Side-chain replacements in an antibody Fv against a CBS domain-containing protein

The target was a CBS domain-containing protein from Actinomycetes, possibly a single domain of it: MRARDMAVGYESVTVDSPALDGARLLAEHRLPGLLVLDGGTPVAILPASQLVKVIVPGYVIEDPALAAVVDERHADRLCAALAGRTVGDCLPNPAVAPPVAAPDDTALEVAALMARERSPLVAVVDTDKAGPNLLGVITASQLLHRLLAVND

The starting Fv, numbered sequentially along each chain, was: VH: QVQLQESGPGLVKPSETLSLTCTVSGGLSSNARWSWIRQPPGKGLEWIGYITVDGTTAYNPSLKSRVTISVDTAKNQFSLNLNSVTAADTAVYYCARYVIDFRPGSTATPYFDVWGQGTPVTVSS VL: DIVMTQSPLSLPVTPGEPASMSCRSSQSLLDGNGKNYLDWYLQKPGQSPQLLIYLGSKRASGVSDRFSGSGSGTNFTLKISRVEAEDVGVYYCMQDVWRLSTFGPGTKVDIK

Here is the predicted structure of the unmutated complex.
């Protein structure tokens, strides 16, 4: 079983996408992160936890007791503040680049890469004379599913 | 083997627009940030900004009000316009490829791998 | 804005001897997965810059193993184990934590 056999289409945003569009995709599809494109080329991963960090005020993170007293409508205003920002504005600093697998890499090679790079996602990239072509993404859950199925 | 060559006028009057073009032999790949960097006389390198083949740009915040970078994929060219120049804009201007390397077994890794020869530009009345 | 500094700004060297230079950044260049987004470039006299080291410590293709990069976070070092006449030039560190590149002021290496 090879990386090209596990790669799927995956939700992505661009560096210039509205941050709210990223947040909606993460929430609606229950994704651990999004692939971030710059000029059509995957350059970073936007983790769901990073967007949560951006929309929660720092004082609430530092003092969890304040979360219990913050009005729900106040939280809605905090999410609206995200509306003026791009995905690029919300990335970790430095941003984390996606790990890369070849189409013929085995499931175990992909697993080792994912563990070494501590990433929930691996980009499968086939390189030809015109440059790299993204075939798809392998998620940690999909990889585990395929590895467990081999034992059955 | 990708090669980059800057072209444009070497002398520009103050308050006018500096316009430079970079011609890319070997083609404008999509996995690159096509970049402009300048070097004032006797000073260090200053990054100006980049464009990707689909038109995405980013600019040095200190210059972004005056800078426009554009791309012409049909001609394998990308260009720099710097408005309202002063003597402080006198420099050697380089174009460069900031490639995003997708080597399997690693992460996507960017670096400047190919530079043009540089073109001197003097801003003087 | 990330400020990059380099020391020394001028480094006179003797061929055959080791040389060392440093680069500091105002913010950590270390990502959550242990990667340092720090490059080193050499500009020889009359030439365009060329890549020496990327990701803090990895040598670019064709670069002599006399060059080594080390450091993490905010402090980085470039070493030349044995200086040769062809090593003369200005060495720039560069950060790119996200889309906005910043070069250091350079260390000028010259033969005594």

Every structure and binding effect described here was computed rather than measured.

Trial 1. Heavy Phe102Leu and heavy Ala108Pro were made in CDR-H3. Phe102 had rested against target Thr41, Pro42, Val100, Val125 and Pro132, while Ala108 shared a backbone hydrogen bond with target Pro98. In this binder, the pair was predicted to boost binding, and the variant became the template. Leucine retained target Thr41 and Pro132. Proline, which has no amide hydrogen, gave up the bond and settled against target Ala97 and Val100. Heavy Thr107 and light Gln27 also lost contacts. A stiffer loop may have outweighed these losses, although neither replacement was tested alone.

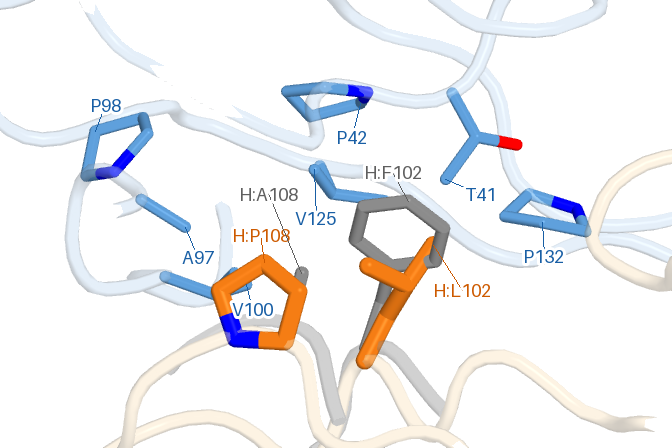
Heavy Phe102Leu and Ala108Pro, with old side chains gray, new ones orange and target residues, including Thr41, Ala97, Val100 and Pro132, blue. Each close-up shows one of several predicted models, with close polar atoms joined by dashes; the text follows the consensus of the predictions, so the two can differ.

Trial 2. Heavy Arg33Asn was paired with light Asn33Asp. The arginine had formed a salt bridge with target Asp38, and the asparagine a hydrogen bond to the backbone of target Glu117. With these replacements, the complex was expected to be much less stable, and the template was kept. No reliable binding geometry emerged. Both changes made the binder more negative opposite acidic target residues, a plausible cause.

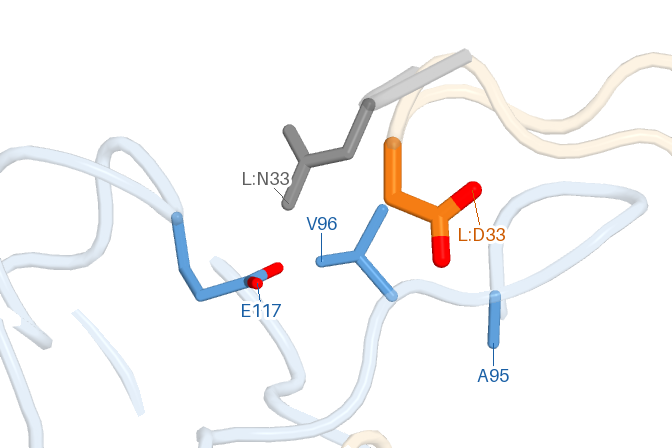
Light Asn33Asp, laid onto the template's pose beside target Ala95, Val96 and Glu117.

Trial 3. Heavy Pro104Tyr and heavy Pro108Glu replaced prolines that had touched target Ala101 and Ala102, and target Ala97 and Val100, respectively. Once both were in the sequence, predicted affinity was far lower. The Fv could not be placed with confidence. Removing both rings may have loosened CDR-H3, and glutamate probably suited the nonpolar patch poorly.

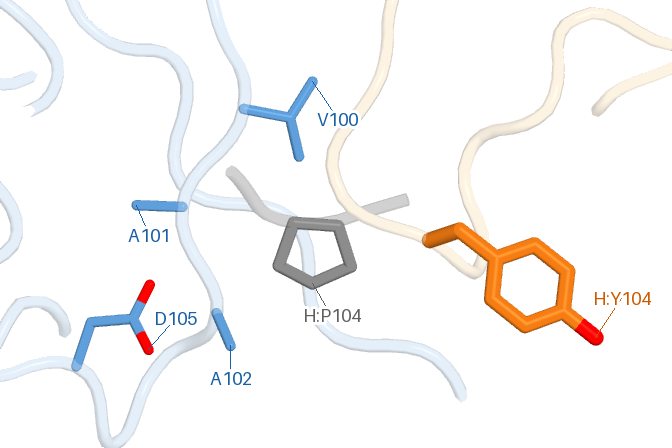
Heavy Pro104Tyr, laid onto the template's pose near target Val100, Ala101, Ala102 and Asp105.

Trial 4. Heavy Asn31Asp accompanied heavy Gly105Tyr. Asn31 had lain against target Pro132, and the Gly105 backbone had hydrogen-bonded to target Val100 and Arg116. For this pair, computed binding was much lower. The arrangement of the complex was uncertain, but a tyrosine may have lacked room where glycine let the two backbones meet.

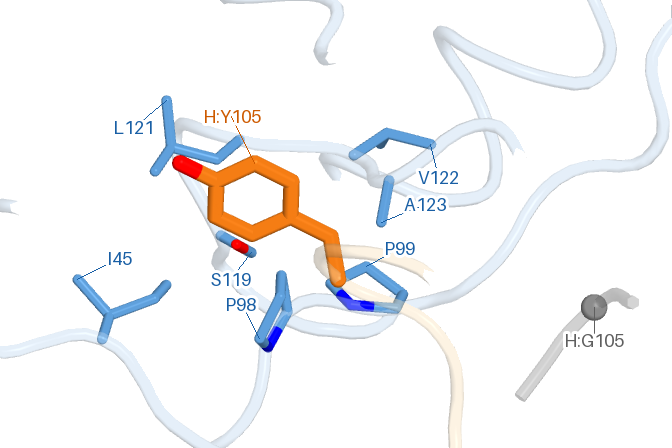
Heavy Gly105Tyr, superimposed on the template near target Pro98, Pro99 and Leu121.

Trial 5. Light Ser28Asn and light Asp31Glu altered CDR-L1, where Ser28 had grazed target Pro94 and Asp31 had contacted target Pro94 and Val96. In this binder, they sharply reduced predicted binding. Asn28 found no lasting partner, while Glu31 kept Pro94 and traded Val96 for a hydrogen bond to the target Ala95 backbone. Heavy Thr107 and light Gln27 gained hydrogen bonds, but Thr107 lost its packing against target Pro99 and Glu117, and light Asn33 its bond to the Glu117 backbone. The longer acid may have displaced its neighbours.

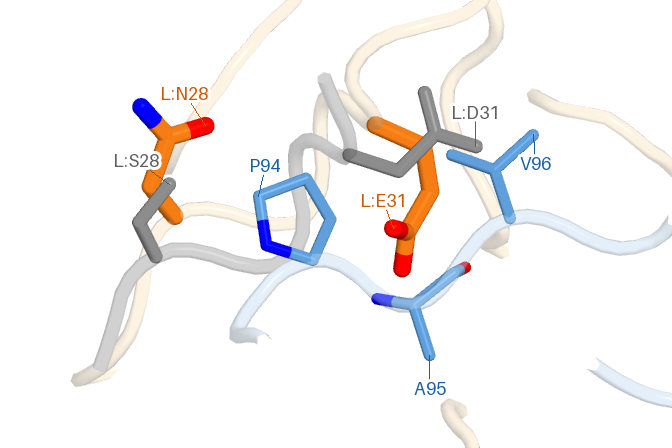
Light Asp31Glu and Ser28Asn with target Pro94, Ala95 and Val96.

Trial 6. Heavy Tyr50Thr, light Leu29Pro and light Asp31Leu were combined. Tyr50 had hydrogen-bonded to target Asp38, Leu29 had brushed target Pro94, and Asp31 had met target Pro94 and Val96. With all three acquired, the modelled complex was far less stable and had no well-defined structure. Threonine was probably too short to reach Asp38, and proline may have distorted CDR-L1.

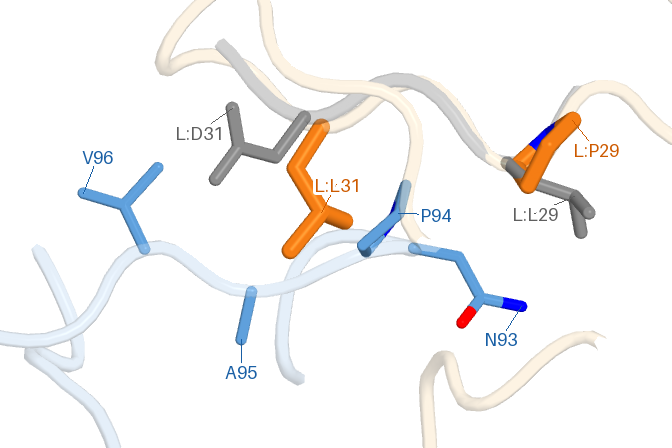
Light Asp31Leu and Leu29Pro, laid onto the template's pose along target Asn93 to Val96.

Trial 7. Heavy Ile100Arg came with light Asp31Met. The isoleucine had leaned on target Thr41, and the aspartate on target Pro94 and Val96. Once these were in place, expected affinity fell steeply. No dependable set of contacts resulted. A long, charged arginine may have fitted badly where a compact hydrocarbon had sat, although this trial could not separate the two replacements.

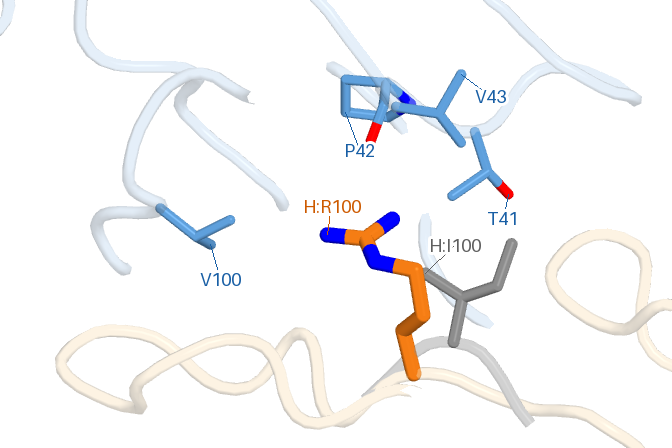
Heavy Ile100Arg, superimposed on the template near target Thr41, Pro42, Val43 and Val100.

Trial 8. The reversion heavy Leu102Phe joined heavy Thr107Asp and light Tyr37Ser. Leu102 had touched target Thr41 and Pro132, Thr107 target Pro99 and Glu117, and Tyr37 target Pro94. For this combination, predicted binding was far lower, and the position of the Fv was unresolved. Aspartate may have repelled Glu117, and the small serine may have left Pro94 less covered.

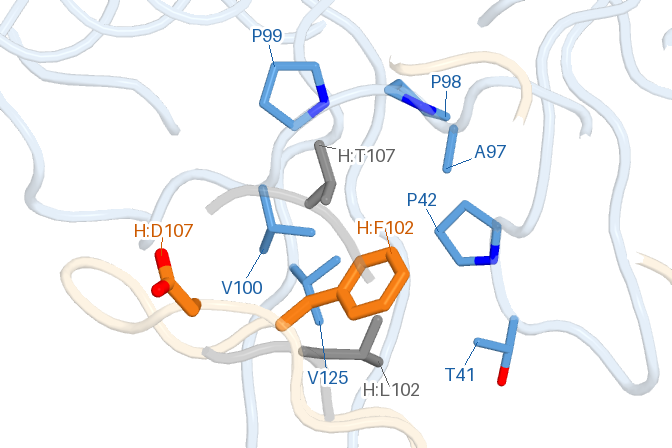
Heavy Leu102Phe and Thr107Asp, laid onto the template's pose near target Thr41, Pro99, Val100 and Val125.

Trial 9. Light Gln27Lys was paired with light Asp31Met. Gln27 had only skimmed target Asn93, whereas Asp31 sat against target Pro94 and Val96. In this binder, the pair reduced modelled binding. Lys27 made no persistent contact, Met31 spread across target Pro94, Ala95 and Val96, and light Trp98 reached Asn93. As in trial 5, light Asn33 lost its bond to target Glu117 and heavy Thr107 exchanged packing for a hydrogen bond, suggesting that a longer residue at light 31 disturbed this region. The milder outcome also implicated the arginine in trial 7.

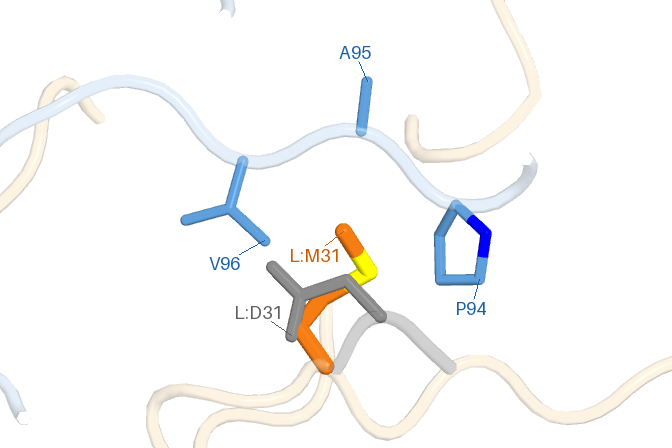
Light Asp31Met with target Pro94, Ala95 and Val96.

Trial 10. Light Leu29Asp, Asp31Leu and Tyr37Ile changed residues around target Pro94. Leu29 had touched it lightly and the others more fully, with Asp31 also reaching target Val96. Given these replacements, the complex was predicted to be much less stable. No trustworthy geometry was obtained. A charge at light 29, which usually anchors CDR-L1 inward, may have deformed the loop around Pro94.

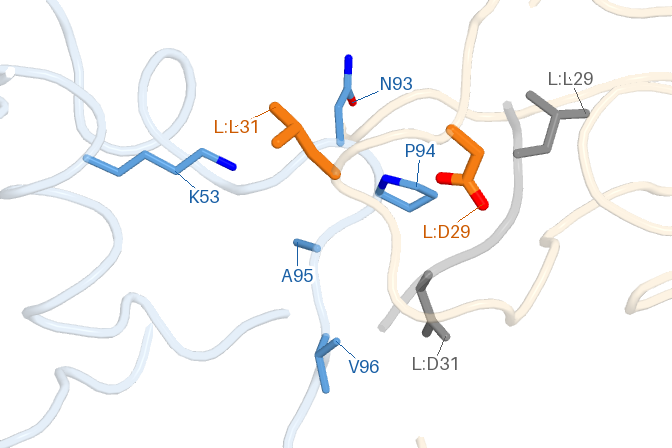
Light Asp31Leu and Leu29Asp, superimposed on the template near target Lys53 and Asn93 to Val96.

Trial 11. Heavy Asn31Leu and heavy Pro108Gly replaced the asparagine beside target Pro132 and the proline against target Ala97 and Val100. Once both were present, computed affinity was far lower. The binding mode was left in doubt. As in trial 3, losing Pro108 may have made CDR-H3 too mobile, but the leucine could also have contributed.

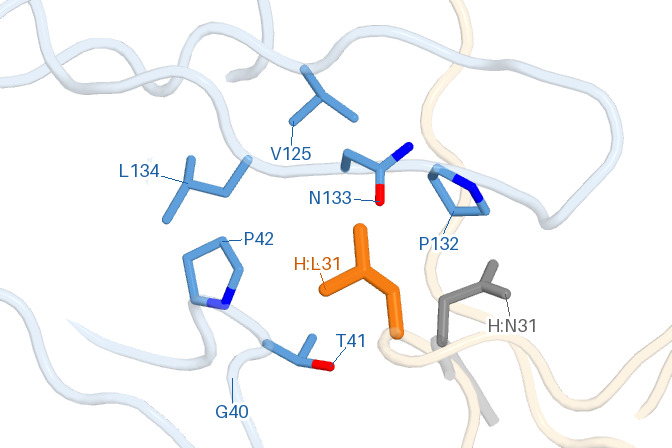
Heavy Asn31Leu with target residues including Thr41, Pro42, Val125 and Pro132.

Trial 12. Light Leu30Val, Ala60Phe and Val97Thr were introduced together. Leu30 had grazed target Pro94, Ala60 had no regular target partner, and Val97 had lain against target Asn93 and Pro94. For these three, predicted binding was higher, and the variant became the template. Thr97 kept Pro94 and hydrogen-bonded to Asn93. Val30 remained marginal, Phe60 stayed out of contact, and light Trp98 lost target Val43. Adding a hydroxyl while preserving valine's shape was a plausible source of the gain, though it was not isolated.

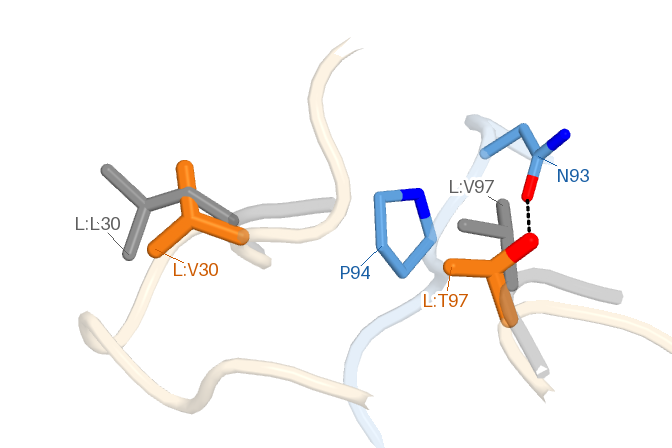
Light Val97Thr and Leu30Val with target Asn93 and Pro94.

Trial 13. Heavy Asp54Leu was combined with light Asn33Lys and light Arg99Asn. Asp54 had touched target Gly39, Asn33 had bonded to the target Glu117 backbone, and Arg99 had lain along target Val15 while forming a salt bridge with target Asp16. In this binder, the set greatly reduced expected binding and was not retained. No convincing complex was modelled. Asparagine could not supply the salt bridge, and lysine, despite its complementary charge, may have been too long for the backbone bond.

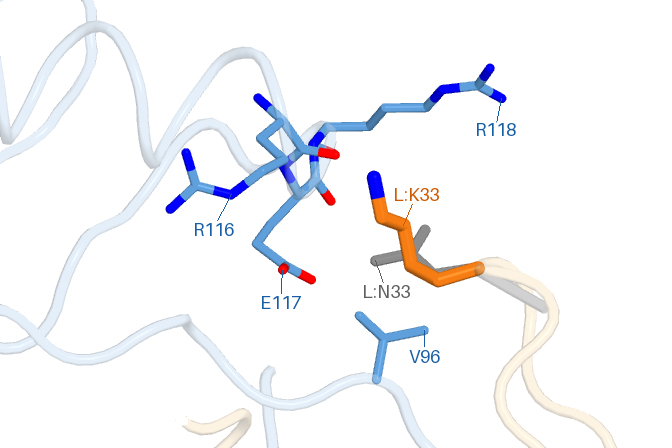
Light Asn33Lys, laid onto the template's pose near target Val96, Arg116, Glu117 and Arg118.

Trial 14. Heavy Thr52Val accompanied heavy Leu102Phe. Thr52 had contacted target Gly39, and Leu102 in this template touched target Thr41, Val125 and Pro132. With this pair, the computed complex was much less stable. Val52 scarcely reached Gly39, while Phe102 gained target Pro42 and Val100 but lost Val125. Heavy Ile100 left Thr41, and heavy Thr107 exchanged target Pro99 for Ala97 and a hydrogen bond to Glu117. The larger ring may have shifted CDR-H3, although the missing threonine hydroxyl could equally have mattered.

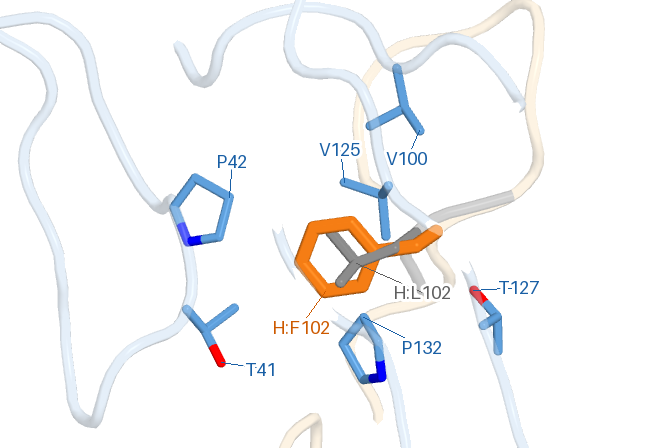
Heavy Leu102Phe with target Thr41, Pro42, Val100, Val125, Thr127 and Pro132.

Trial 15. Heavy Ala58Tyr and heavy Tyr98Lys replaced residues that had made no sustained contact with the target. Once they were in the sequence, predicted affinity was higher, and both were carried forward. Neither new side chain engaged the target, although light Trp98 gained packing against target Val43 and Ala44. The effect may have been indirect, since contacts at the replaced positions did not explain it.

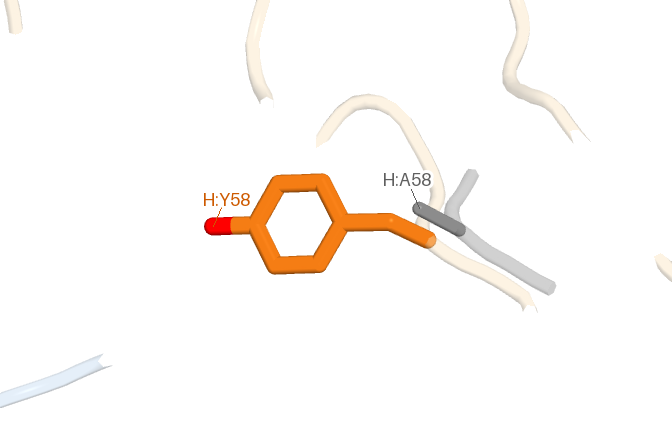
Heavy Ala58Tyr, with no target residue near enough to be drawn.

The design from trial 15 was the best overall and was predicted to bind far better than the starting Fv. It carried heavy Ala58Tyr, Tyr98Lys, Phe102Leu and Ala108Pro, with light Leu30Val, Ala60Phe and Val97Thr.

Its sequence was: VH: QVQLQESGPGLVKPSETLSLTCTVSGGLSSNARWSWIRQPPGKGLEWIGYITVDGTTYYNPSLKSRVTISVDTAKNQFSLNLNSVTAADTAVYYCARKVIDLRPGSTPTPYFDVWGQGTPVTVSS VL: DIVMTQSPLSLPVTPGEPASMSCRSSQSLVDGNGKNYLDWYLQKPGQSPQLLIYLGSKRFSGVSDRFSGSGSGTNFTLKISRVEAEDVGVYYCMQDTWRLSTFGPGTKVDIK

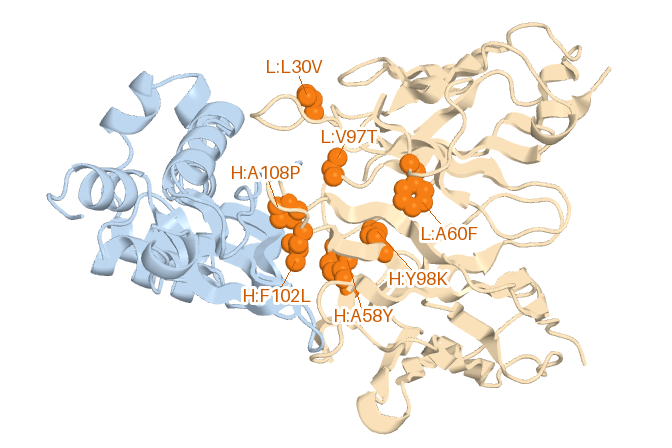
The final complex, with the target pale blue, the binder pale orange and side chains that differ from the start as orange spheres.

The predictions favored a CDR-H3 with aliphatic heavy Ile100 and Leu102 against target Thr41, prolines at heavy 104 and 108, Thr107 on target Pro99, and small Gly105 and Ser106 pairing with the target Val100 backbone. The target's acids were met by positive or hydrogen-bonding partners: Asp38 by heavy Arg33 and Tyr50, Glu117 by light Lys35 and Asn33, and Asp16 by light Arg99. Around target Pro94, the preferred set was a short light Asp31, an aromatic light Tyr37, and light Thr97 bonding to target Asn93. Light Trp98, never varied, covered the nonpolar patch around target Val15, Val43 and Leu91.

The predictions disfavored combinations that removed salt bridges, put charges at heavy 100, 107 or 108, added aromatic bulk at heavy 102, 104 or 105, or replaced light Asp31 or heavy Pro108. Because every trial changed several residues, each preference for a single position remained an inference.